# Designing a nanobody against the toxin Y4kP

The site on toxin Y4kP from Hyphomicrobiales posed a problem of mixed chemistry. It was crowded with arginines, whose positive tips need water or polar partners, yet among them lay isoleucines and a leucine that offered nonpolar surface. A binder had to cover this ground without stranding the charges.

Target sequence: MSDRRIRWTLRALRRLDEIGAHIEQDNPAAAARVISRIVSAADMLVEQPAIGRVGRIKGTREAVLSDISYIIAYRVGRDIEILTIIHTSRRWPSAL

Starting nanobody (VHH): EVQLVESGGGLVQAGGSLRLSCVASGIGGIIYPDAWYRQPPGNERDWVATILEGKPTYADSVKGRFTVSRDNAKNTLYLQMNSLEPEDTATYYCWDLETDIWGQGTLVTVSS

The two are predicted to dock like this:
């Protein structure tokens, strides 16, 4: 059984750090939970690489994490390449 | 606030070449413009080319004539346009995936 791996790009790691730092300003426990949720979702892509929808950029896919309003943009090849992390809605906090 | 500013547009004869630039600037991080789109007069905005993690892709209508590239040190996205045709006439926009921000646009006019 061959092992497909997750490869985090530097762009994706920087975005993850930025997301954590932004949330931590107001709620450190929430920051930890959101980061953990994103990382766990990315890890699941090894087993289910096609679970995400076809991405906005040709050749990419998007795993939507609606519970926390983030999208993992990724590419499936020999490994799963995590390209970046995107906020799902510009209206999200103000629309509630 | 992140800003994307396109430049390099102008009037060119069919068969000619232009090189467009898109410079990203902002507070709070490095922003990487990812794609070029164009809006012909009276039409909707169409995808032209993308470069993501060093991998370029192109719309069929521009393959072999256009080349997208990036200079990360200058935080600049480029579009080299060769063998221009009148149907390439449009306002060209750069776009950033992560912020969903567009530039102001640069007009390219290709005369016959």
């Amino acid at each position: 059984m061959s092992d497909r791996r997750i490869r985090w790009t530097l762009r994706a790691l920087r975005r993850l750090d930025e997301i954590g730092a932004h949330i931590e300003q107001d709620n450190p426990a929430a920051a930890a939970r959101v980061i953990s949720r994103i990382v766990s979702a990315a890890d699941m892509l090894v087993e289910q690489p096609a679970i995400g929808r076809v991405g906005r950029i040709k050749g990419t896919r998007e795993a939507v994490l609606s519970d926390i309003s983030y999208i993992i943009a990724y590419r499936v090849g020999r490994d799963i390449e995590i390209l970046t992390i995107i906020h799902t809605s510009r209206r999200w906090p103000s629309a509630l | 606030e992140v800003q994307l500013v396109e430049s390099g547009g102008g009037l060119v004869q069919a068969g000619g070449s232009l090189r467009l630039s898109c410079v990203a600037s902002g507070i709070g991080g490095i922003i990487y413009p990812d794609a070029w789109y164009r809006q012909p007069p009276g039409n909707e905005r169409d995808w032209v080319a993308t470069i993501l993690e060093g991998k370029p892709t192109y719309a069929d209508s521009v393959k072999g004539r256009f080349t997208v590239s990036r200079d990360n040190a200058k935080n600049t996205l480029y579009l080299q346009m060769n063998s221009l045709e009148p149907e390439d006439t449009a306002t060209y926009y750069c776009w950033d995936l992560e912020t969903d921000i567009w530039g102001q646009g640069t007009l390219v006019t290709v005369s016959s």

All structures and outcomes here were computed predictions, untested by experiment. Residues were numbered sequentially along each chain, not by an antibody scheme.

In the starting model, the binder's Asp34 in CDR1 and Glu98 in CDR3 formed salt bridges with target Arg11. Binder Leu52 in CDR2 rested on target Ile57 and Leu83, and binder Leu97 in CDR3 on target Arg56, Ile57 and Ile86. A script chose the substitutions, and each mutant was compared with its parent, the best design up to that point.

## 1. L52I

L52I left the nanobody a stronger predicted binder and was carried forward. Like leucine, the CDR2 isoleucine lay against target Ile57 and Leu83, but a backbone hydrogen bond to target Arg75 appeared, and binder Lys55 settled against that arginine. Isoleucine branches closer to the backbone, which may have seated the loop better.

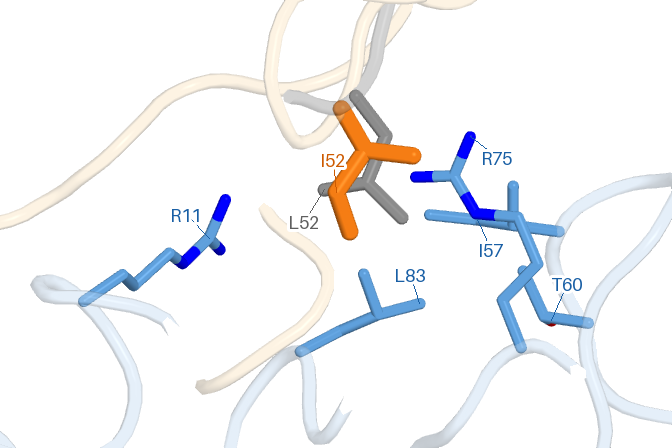
L52I, with the old side chain in gray, the new one in orange and target residues, including Ile57, Arg75 and Leu83, in blue. In every panel, a dashed line is a polar contact in that particular model; only those that persist from model to model count as bonds in the text.

## 2. I30D

Here I30D kept predicted binding about steady, and the parent stayed. In CDR1, Ile30 had leaned on target Arg14, whereas Asp30 made a backbone hydrogen bond to target Arg15 and sat near the negative target Glu18. The gains and costs may have cancelled.

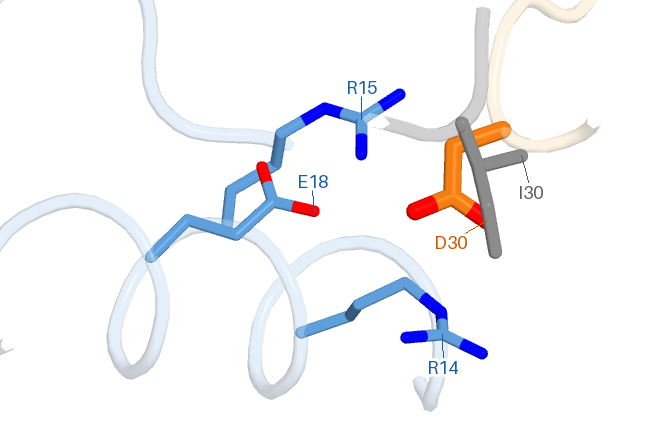
I30D beside target Arg14, Arg15 and Glu18.

## 3. G29R

With G29R engineered in, the target was predicted to find the binder a tighter partner, and this mutant became the parent. Gly29 in CDR1 had only grazed target Glu18, and Arg29 lay near target Arg15, normally an unfavorable pairing. Elsewhere, binder Asp100 gained a salt bridge to target Arg56. The contacts of position 29 itself did not explain the improvement.

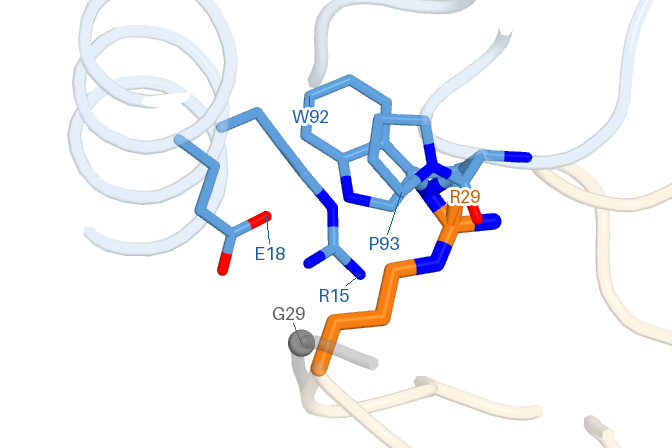
G29R with target Arg15, Glu18, Trp92 and Pro93.

## 4. Y32D and D100Y

The Y32D/D100Y mutant, modelled with the target, was seemingly a weaker binder and was set aside. In CDR1, Tyr32 had lain along target Arg11 and hydrogen-bonded to target Arg14; Asp32 instead met Arg11 through a salt bridge and a backbone hydrogen bond. In CDR3, Tyr100 replaced a salt bridge to target Arg56 with simple packing. Other contacts shifted too, with binder Ile52 leaving target Ile57. The new charge pair evidently did not make up the losses, but neither substitution could be blamed alone.

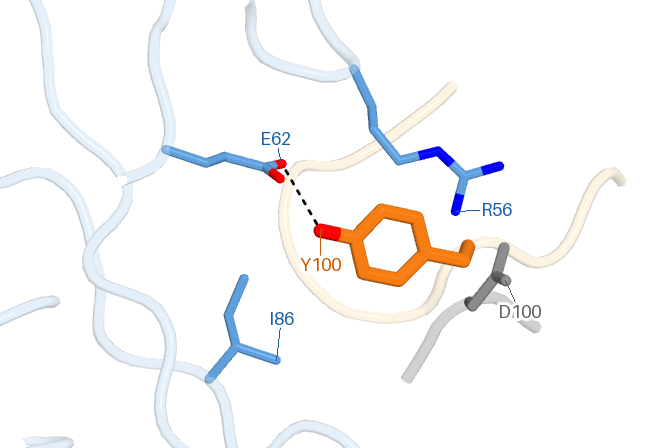
D100Y with target Arg56, Glu62 and Ile86.

## 5. I52M and E98Q

Engineered into the parent, I52M and E98Q greatly loosened predicted binding, and neither was kept. Met52 preserved the contacts of isoleucine. Gln98 still hydrogen-bonded to target Thr84 but lacked the salt bridges that Glu98 had made to target Arg11 and Arg15. Glutamine resembles glutamate without its charge, so lost charge pairing was a plausible cause, although the methionine could not be cleared.

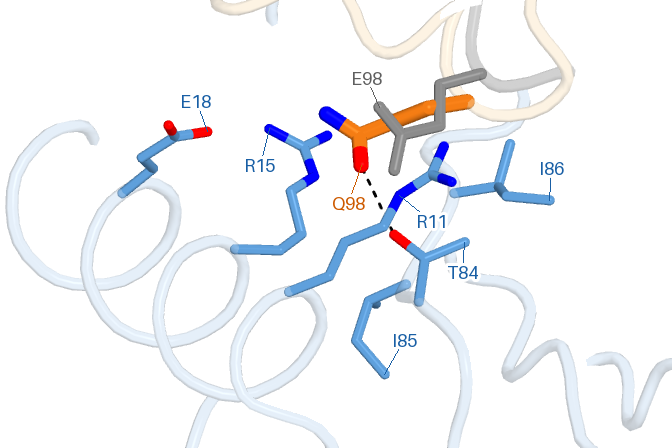
E98Q among target residues including Arg11, Arg15 and Thr84.

## 6. K55R

K55R left the nanobody an about equally good binder in the prediction, so lysine stayed. Both CDR2 side chains lay against target Arg75, with arginine bringing its positive charge close to the target's. Exchanging one long basic residue for another apparently mattered little.

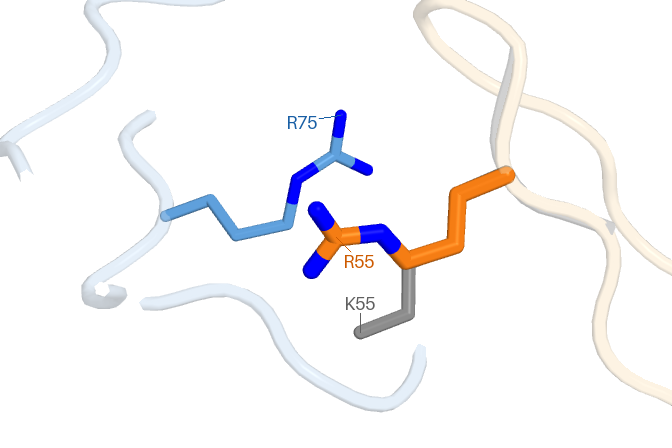
K55R next to target Arg75.

## 7. D34S and L97F

Here D34S and L97F lowered predicted binding sharply and were discarded. The mutant could not be placed reliably on the target, so its contacts were unknown. Serine could not supply Asp34's salt bridge to target Arg11, and phenylalanine added bulk where Leu97 had fitted against target Arg56, Ile57 and Ile86. Either change might have contributed.

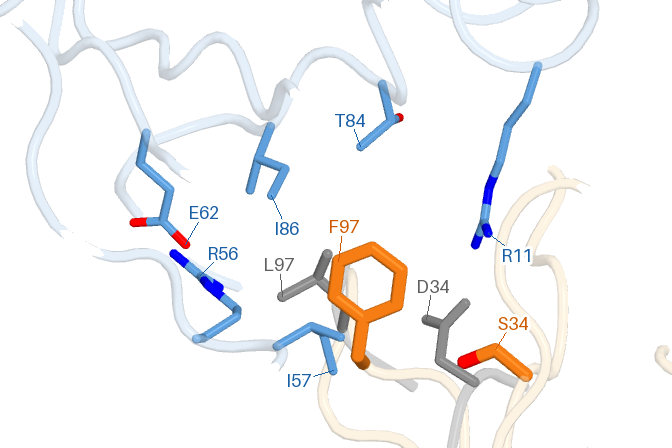
D34S and L97F with target residues including Arg11, Arg56, Ile57 and Ile86.

## 8. K55D, L97E and E98Y

With K55D, L97E and E98Y built in, the target was expected to find the binder a far looser partner, and the parent stood. No trustworthy binding arrangement emerged. The substitutions shortened the side chain that had rested on target Arg75, put a charge in place of nonpolar Leu97, and removed the acid paired with target Arg11 and Arg15. Their separate costs could not be assigned.

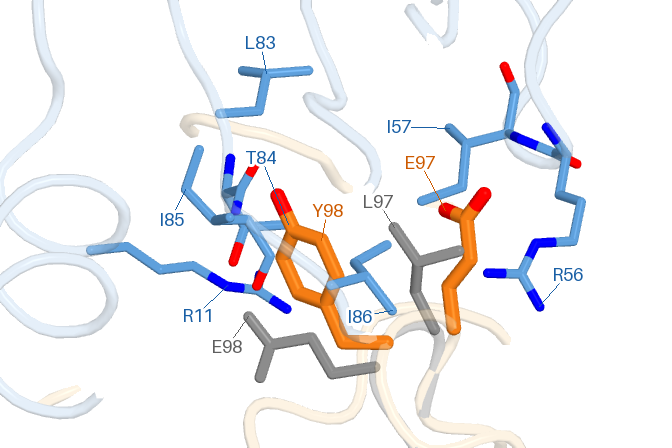
L97E and E98Y laid onto the parent's pose, with target residues including Arg11, Ile57, Thr84 and Ile86.

## 9. I30D, I52L and L97F

Modelled in complex, the I30D/I52L/L97F mutant appeared to bind more weakly and was dropped. Asp30 gained a salt bridge to target Arg14, but Leu52 lost touch with target Leu83. Phe97 stayed on target Arg56 and Ile57, adding a backbone hydrogen bond to the former, and traded target Ile86 for Ala73 and Thr84. Binder Glu98 also lost its salt bridge to target Arg11. Undoing L52I probably cost something, and the larger ring may have disturbed its neighbor.

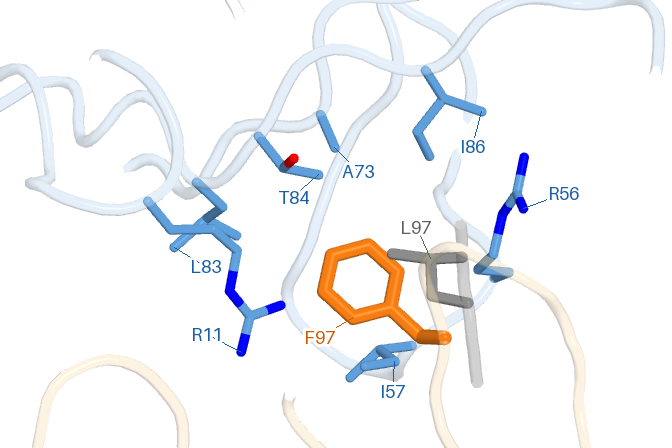
L97F among target residues including Arg56, Ile57, Ala73, Thr84 and Ile86.

## 10. L97E

Introduced into the parent, L97E severely loosened computed binding and was rejected. The model found no dependable placement for this mutant. Leu97 had covered target Ile57 and Ile86 as well as Arg56, and a carboxylate is costly to strip of water against such nonpolar groups. This part of the site seemed to need hydrophobic cover despite its arginine.

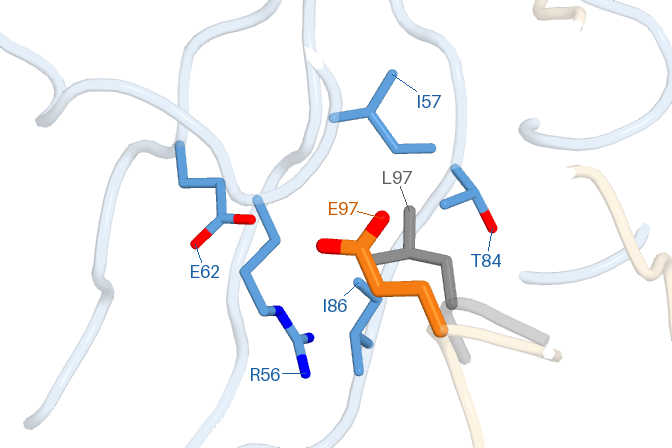
L97E superimposed on the parent's pose, with target residues including Arg56, Ile57 and Ile86.

## 11. I31P

I31P left the nanobody a much weaker predicted binder and was not retained. Ile31 in CDR1 had only brushed target Arg15, and proline made no consistent contact. However, binder Ile30 lost its backbone hydrogen bond to that arginine, and binder Glu53 came off target Leu83. Proline restricts the backbone and has no amide hydrogen, so it may have reshaped the loop.

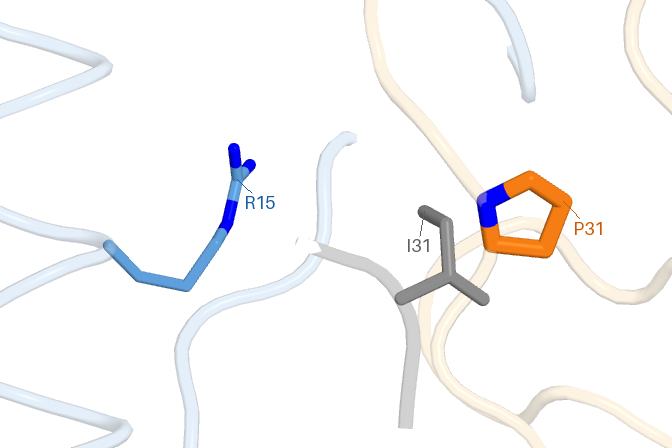
I31P near target Arg15.

## 12. R29Y

Here R29Y held predicted binding roughly level, and arginine remained. Tyrosine removed the positive charge near target Arg15 and rested against target Trp92. Since two such different residues did equally well, the earlier gain may have come from replacing flexible glycine rather than from any particular contact.

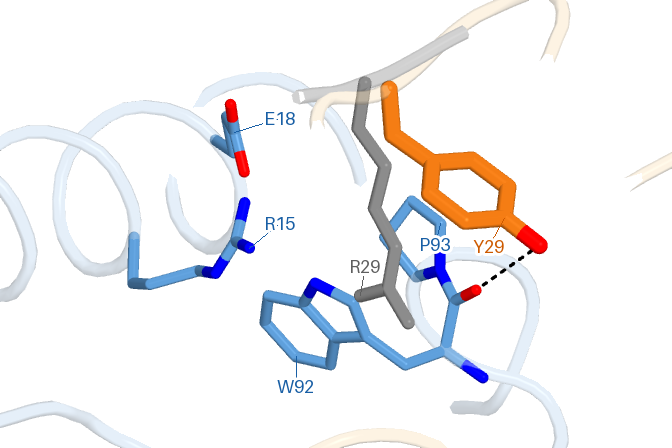
R29Y with target Arg15, Glu18, Trp92 and Pro93.

## 13. P33M and K55R

Given P33M and K55R, the binder was predicted to be a tighter partner for the target, and both were carried forward. Neither proline nor methionine at CDR1 position 33 touched the target consistently. Arg55 lay against target Arg75 as lysine had, and binder Asp100 lost its salt bridge to target Arg56. Because K55R alone had been neutral, the gain pointed to P33M or to the combination. The contacts did not account for it, though removing proline might have relaxed the loop.

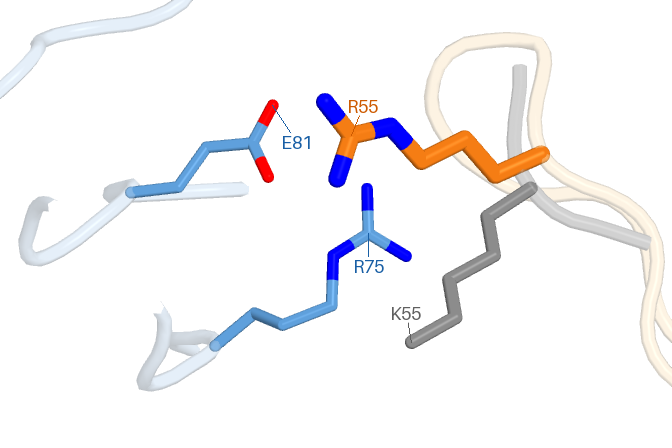
K55R with target Arg75 and Glu81.

## 14. I30D, I31M and P56I

The I30D/I31M/P56I mutant, modelled on the target, was seemingly a stronger binder and became the parent. Asp30 kept the backbone hydrogen bond to target Arg15 but gave up the packing on target Arg14. Binder positions 31 in CDR1 and 56 in CDR2 made no lasting contact before or after. Elsewhere, binder Glu53 came to rest on target Arg11 and was no longer near target Glu81, while binder Trp95 reached target Arg56. This suggested an indirect adjustment of the loops, for which no single substitution could take credit.

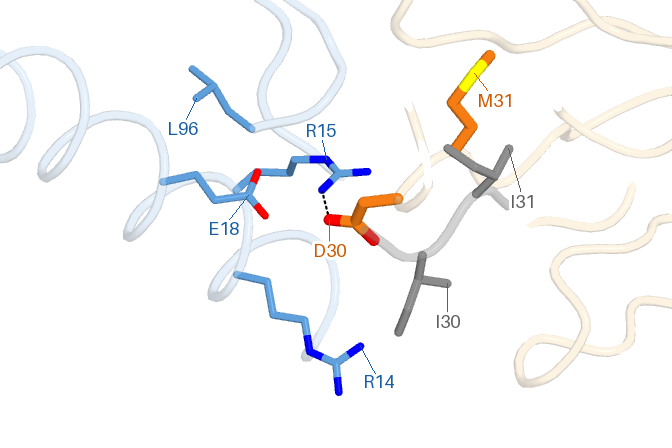
I30D and I31M with target residues including Arg14, Arg15 and Glu18.

## 15. G28V, D34L and E98L

Engineered into the parent, G28V, D34L and E98L drastically loosened predicted binding, and all were discarded. The complex was too uncertain for its contacts to be read. Gly28 in CDR1 had made no regular contact, but Asp34 and Glu98 had both paired with target Arg11. Replacing them with leucines plausibly deprived that arginine of its countercharges, although the valine might also have mattered.

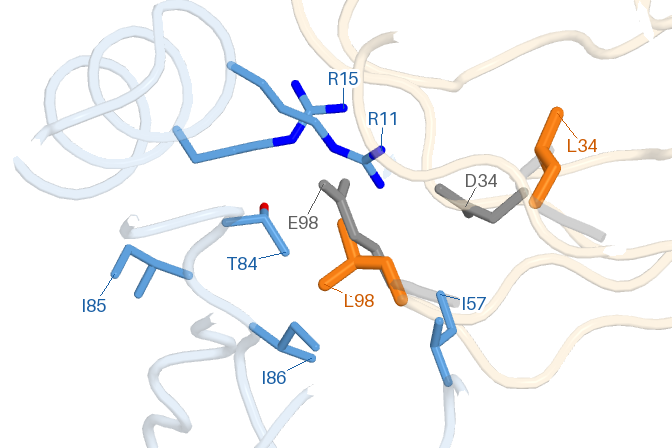
D34L and E98L laid onto the parent's pose, with target residues including Arg11, Arg15, Ile57 and Thr84.

## 16. E98L

E98L alone left the nanobody a far weaker predicted binder, so glutamate stayed. Again no reliable complex was obtained. Leucine could form neither Glu98's salt bridges to target Arg11 and Arg15 nor its hydrogen bond to target Thr84. Taken with L97E, this implied that adjacent CDR3 positions needed opposite chemistry, nonpolar at 97 and acidic at 98.

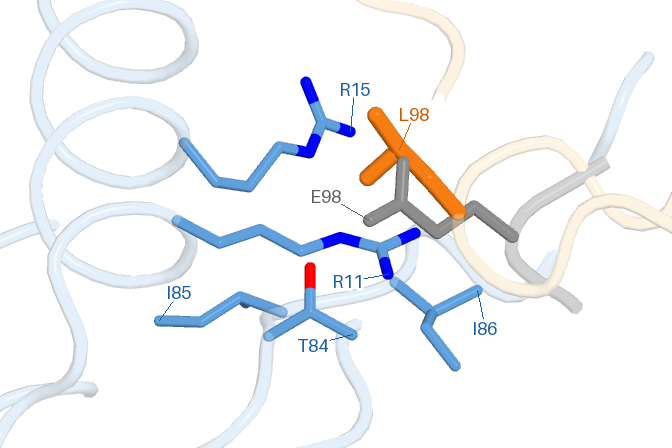
E98L among target residues including Arg11, Arg15 and Thr84.

## 17. Y32L, M33F and E53D

Here Y32L, M33F and E53D lowered computed binding steeply, and the parent was kept. Leu32 still touched target Arg11 but, unlike tyrosine, missed target Arg15, while position 33 remained without a stable contact. In CDR2, Glu53 had spanned target Thr9, Arg11 and Leu83. The shorter Asp53 kept only Thr9 of these, formed a salt bridge with target Arg7 and approached the negative target Glu81. Backbone hydrogen bonds to target Arg15 and Arg75 also vanished. Reduced reach at 32 and 53 was one possible cause, and added bulk at 33 another.

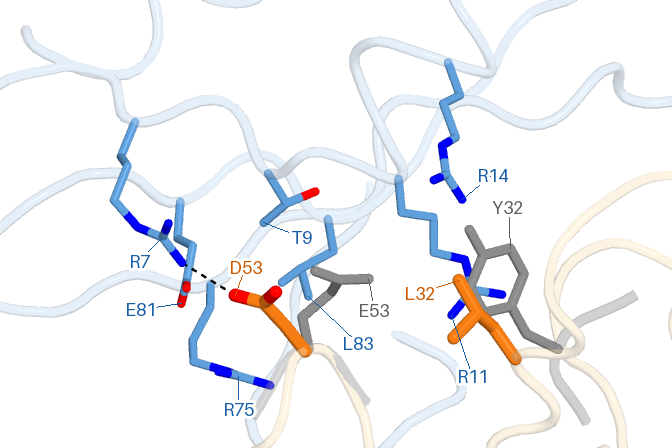
Y32L and E53D with target residues including Arg7, Thr9, Arg11 and Glu81.

## 18. D30V and I52Q

With D30V and I52Q engineered in, the target was predicted to find the binder a much looser partner, and neither was adopted. Val30 lost the backbone hydrogen bond to target Arg15 and merely skimmed target Glu18. Gln52 still met target Leu83 but lost target Ile57 and the backbone hydrogen bond to target Arg75, as binder Glu53 also lost its bond to that arginine. A polar amide probably suited this nonpolar patch poorly, though the two substitutions were not separated.

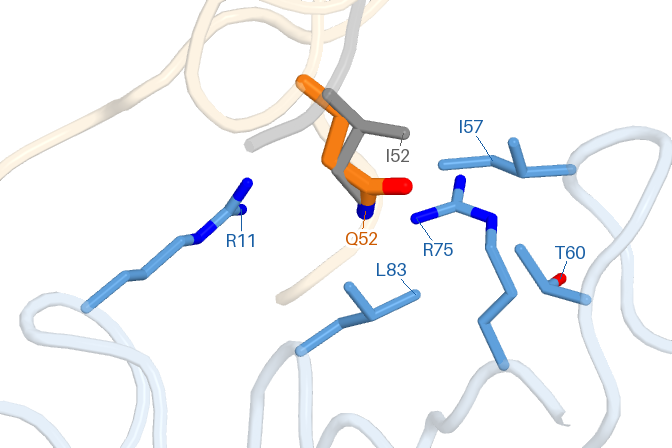
I52Q with target residues including Ile57, Arg75 and Leu83.

## What the predictions favored

The best design overall was mutant 14, which was predicted to bind far better than the start. It carried G29R, I30D, I31M, P33M, L52I, K55R and P56I.

Final sequence: EVQLVESGGGLVQAGGSLRLSCVASGIGRDMYMDAWYRQPPGNERDWVATIIEGRITYADSVKGRFTVSRDNAKNTLYLQMNSLEPEDTATYYCWDLETDIWGQGTLVTVSS

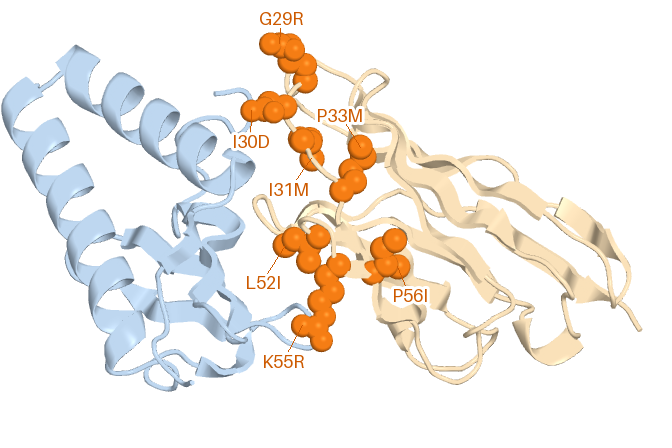
The whole final complex, with the target in pale blue, the binder in pale orange and the side chains that differ from the start as orange spheres.

The predictions favored well-placed acids beside a nonpolar core. Binder Glu98 paired with target Arg11 and Arg15 and hydrogen-bonded to target Thr84, while binder Leu97 covered target Arg56, Ile57 and Ile86. Isoleucine was preferred to leucine at binder position 52, against target Ile57 and Leu83. Single substitutions supported each of these choices. The binder's acidic Asp34, aromatic Tyr32 and long Glu53 all engaged target Arg11 and seemed worth keeping, although they were changed only in combinations. Binder Trp47, Thr50 and Trp95 supplied further packing and were never varied.

The models were more tolerant at the edges, accepting arginine or tyrosine at binder position 29, isoleucine or aspartate at 30, and lysine or arginine at 55. Some gains accompanied changes at residues with little target contact, which suggested that loop shape mattered too. The predictions disfavored proline at 31, an acid at 97 and loss of the acid at 98, and less certainly phenylalanine at 97 or glutamine at 52. Even on this arginine-rich target, a new salt bridge did not rescue mutants that had given up established packing and polar contacts.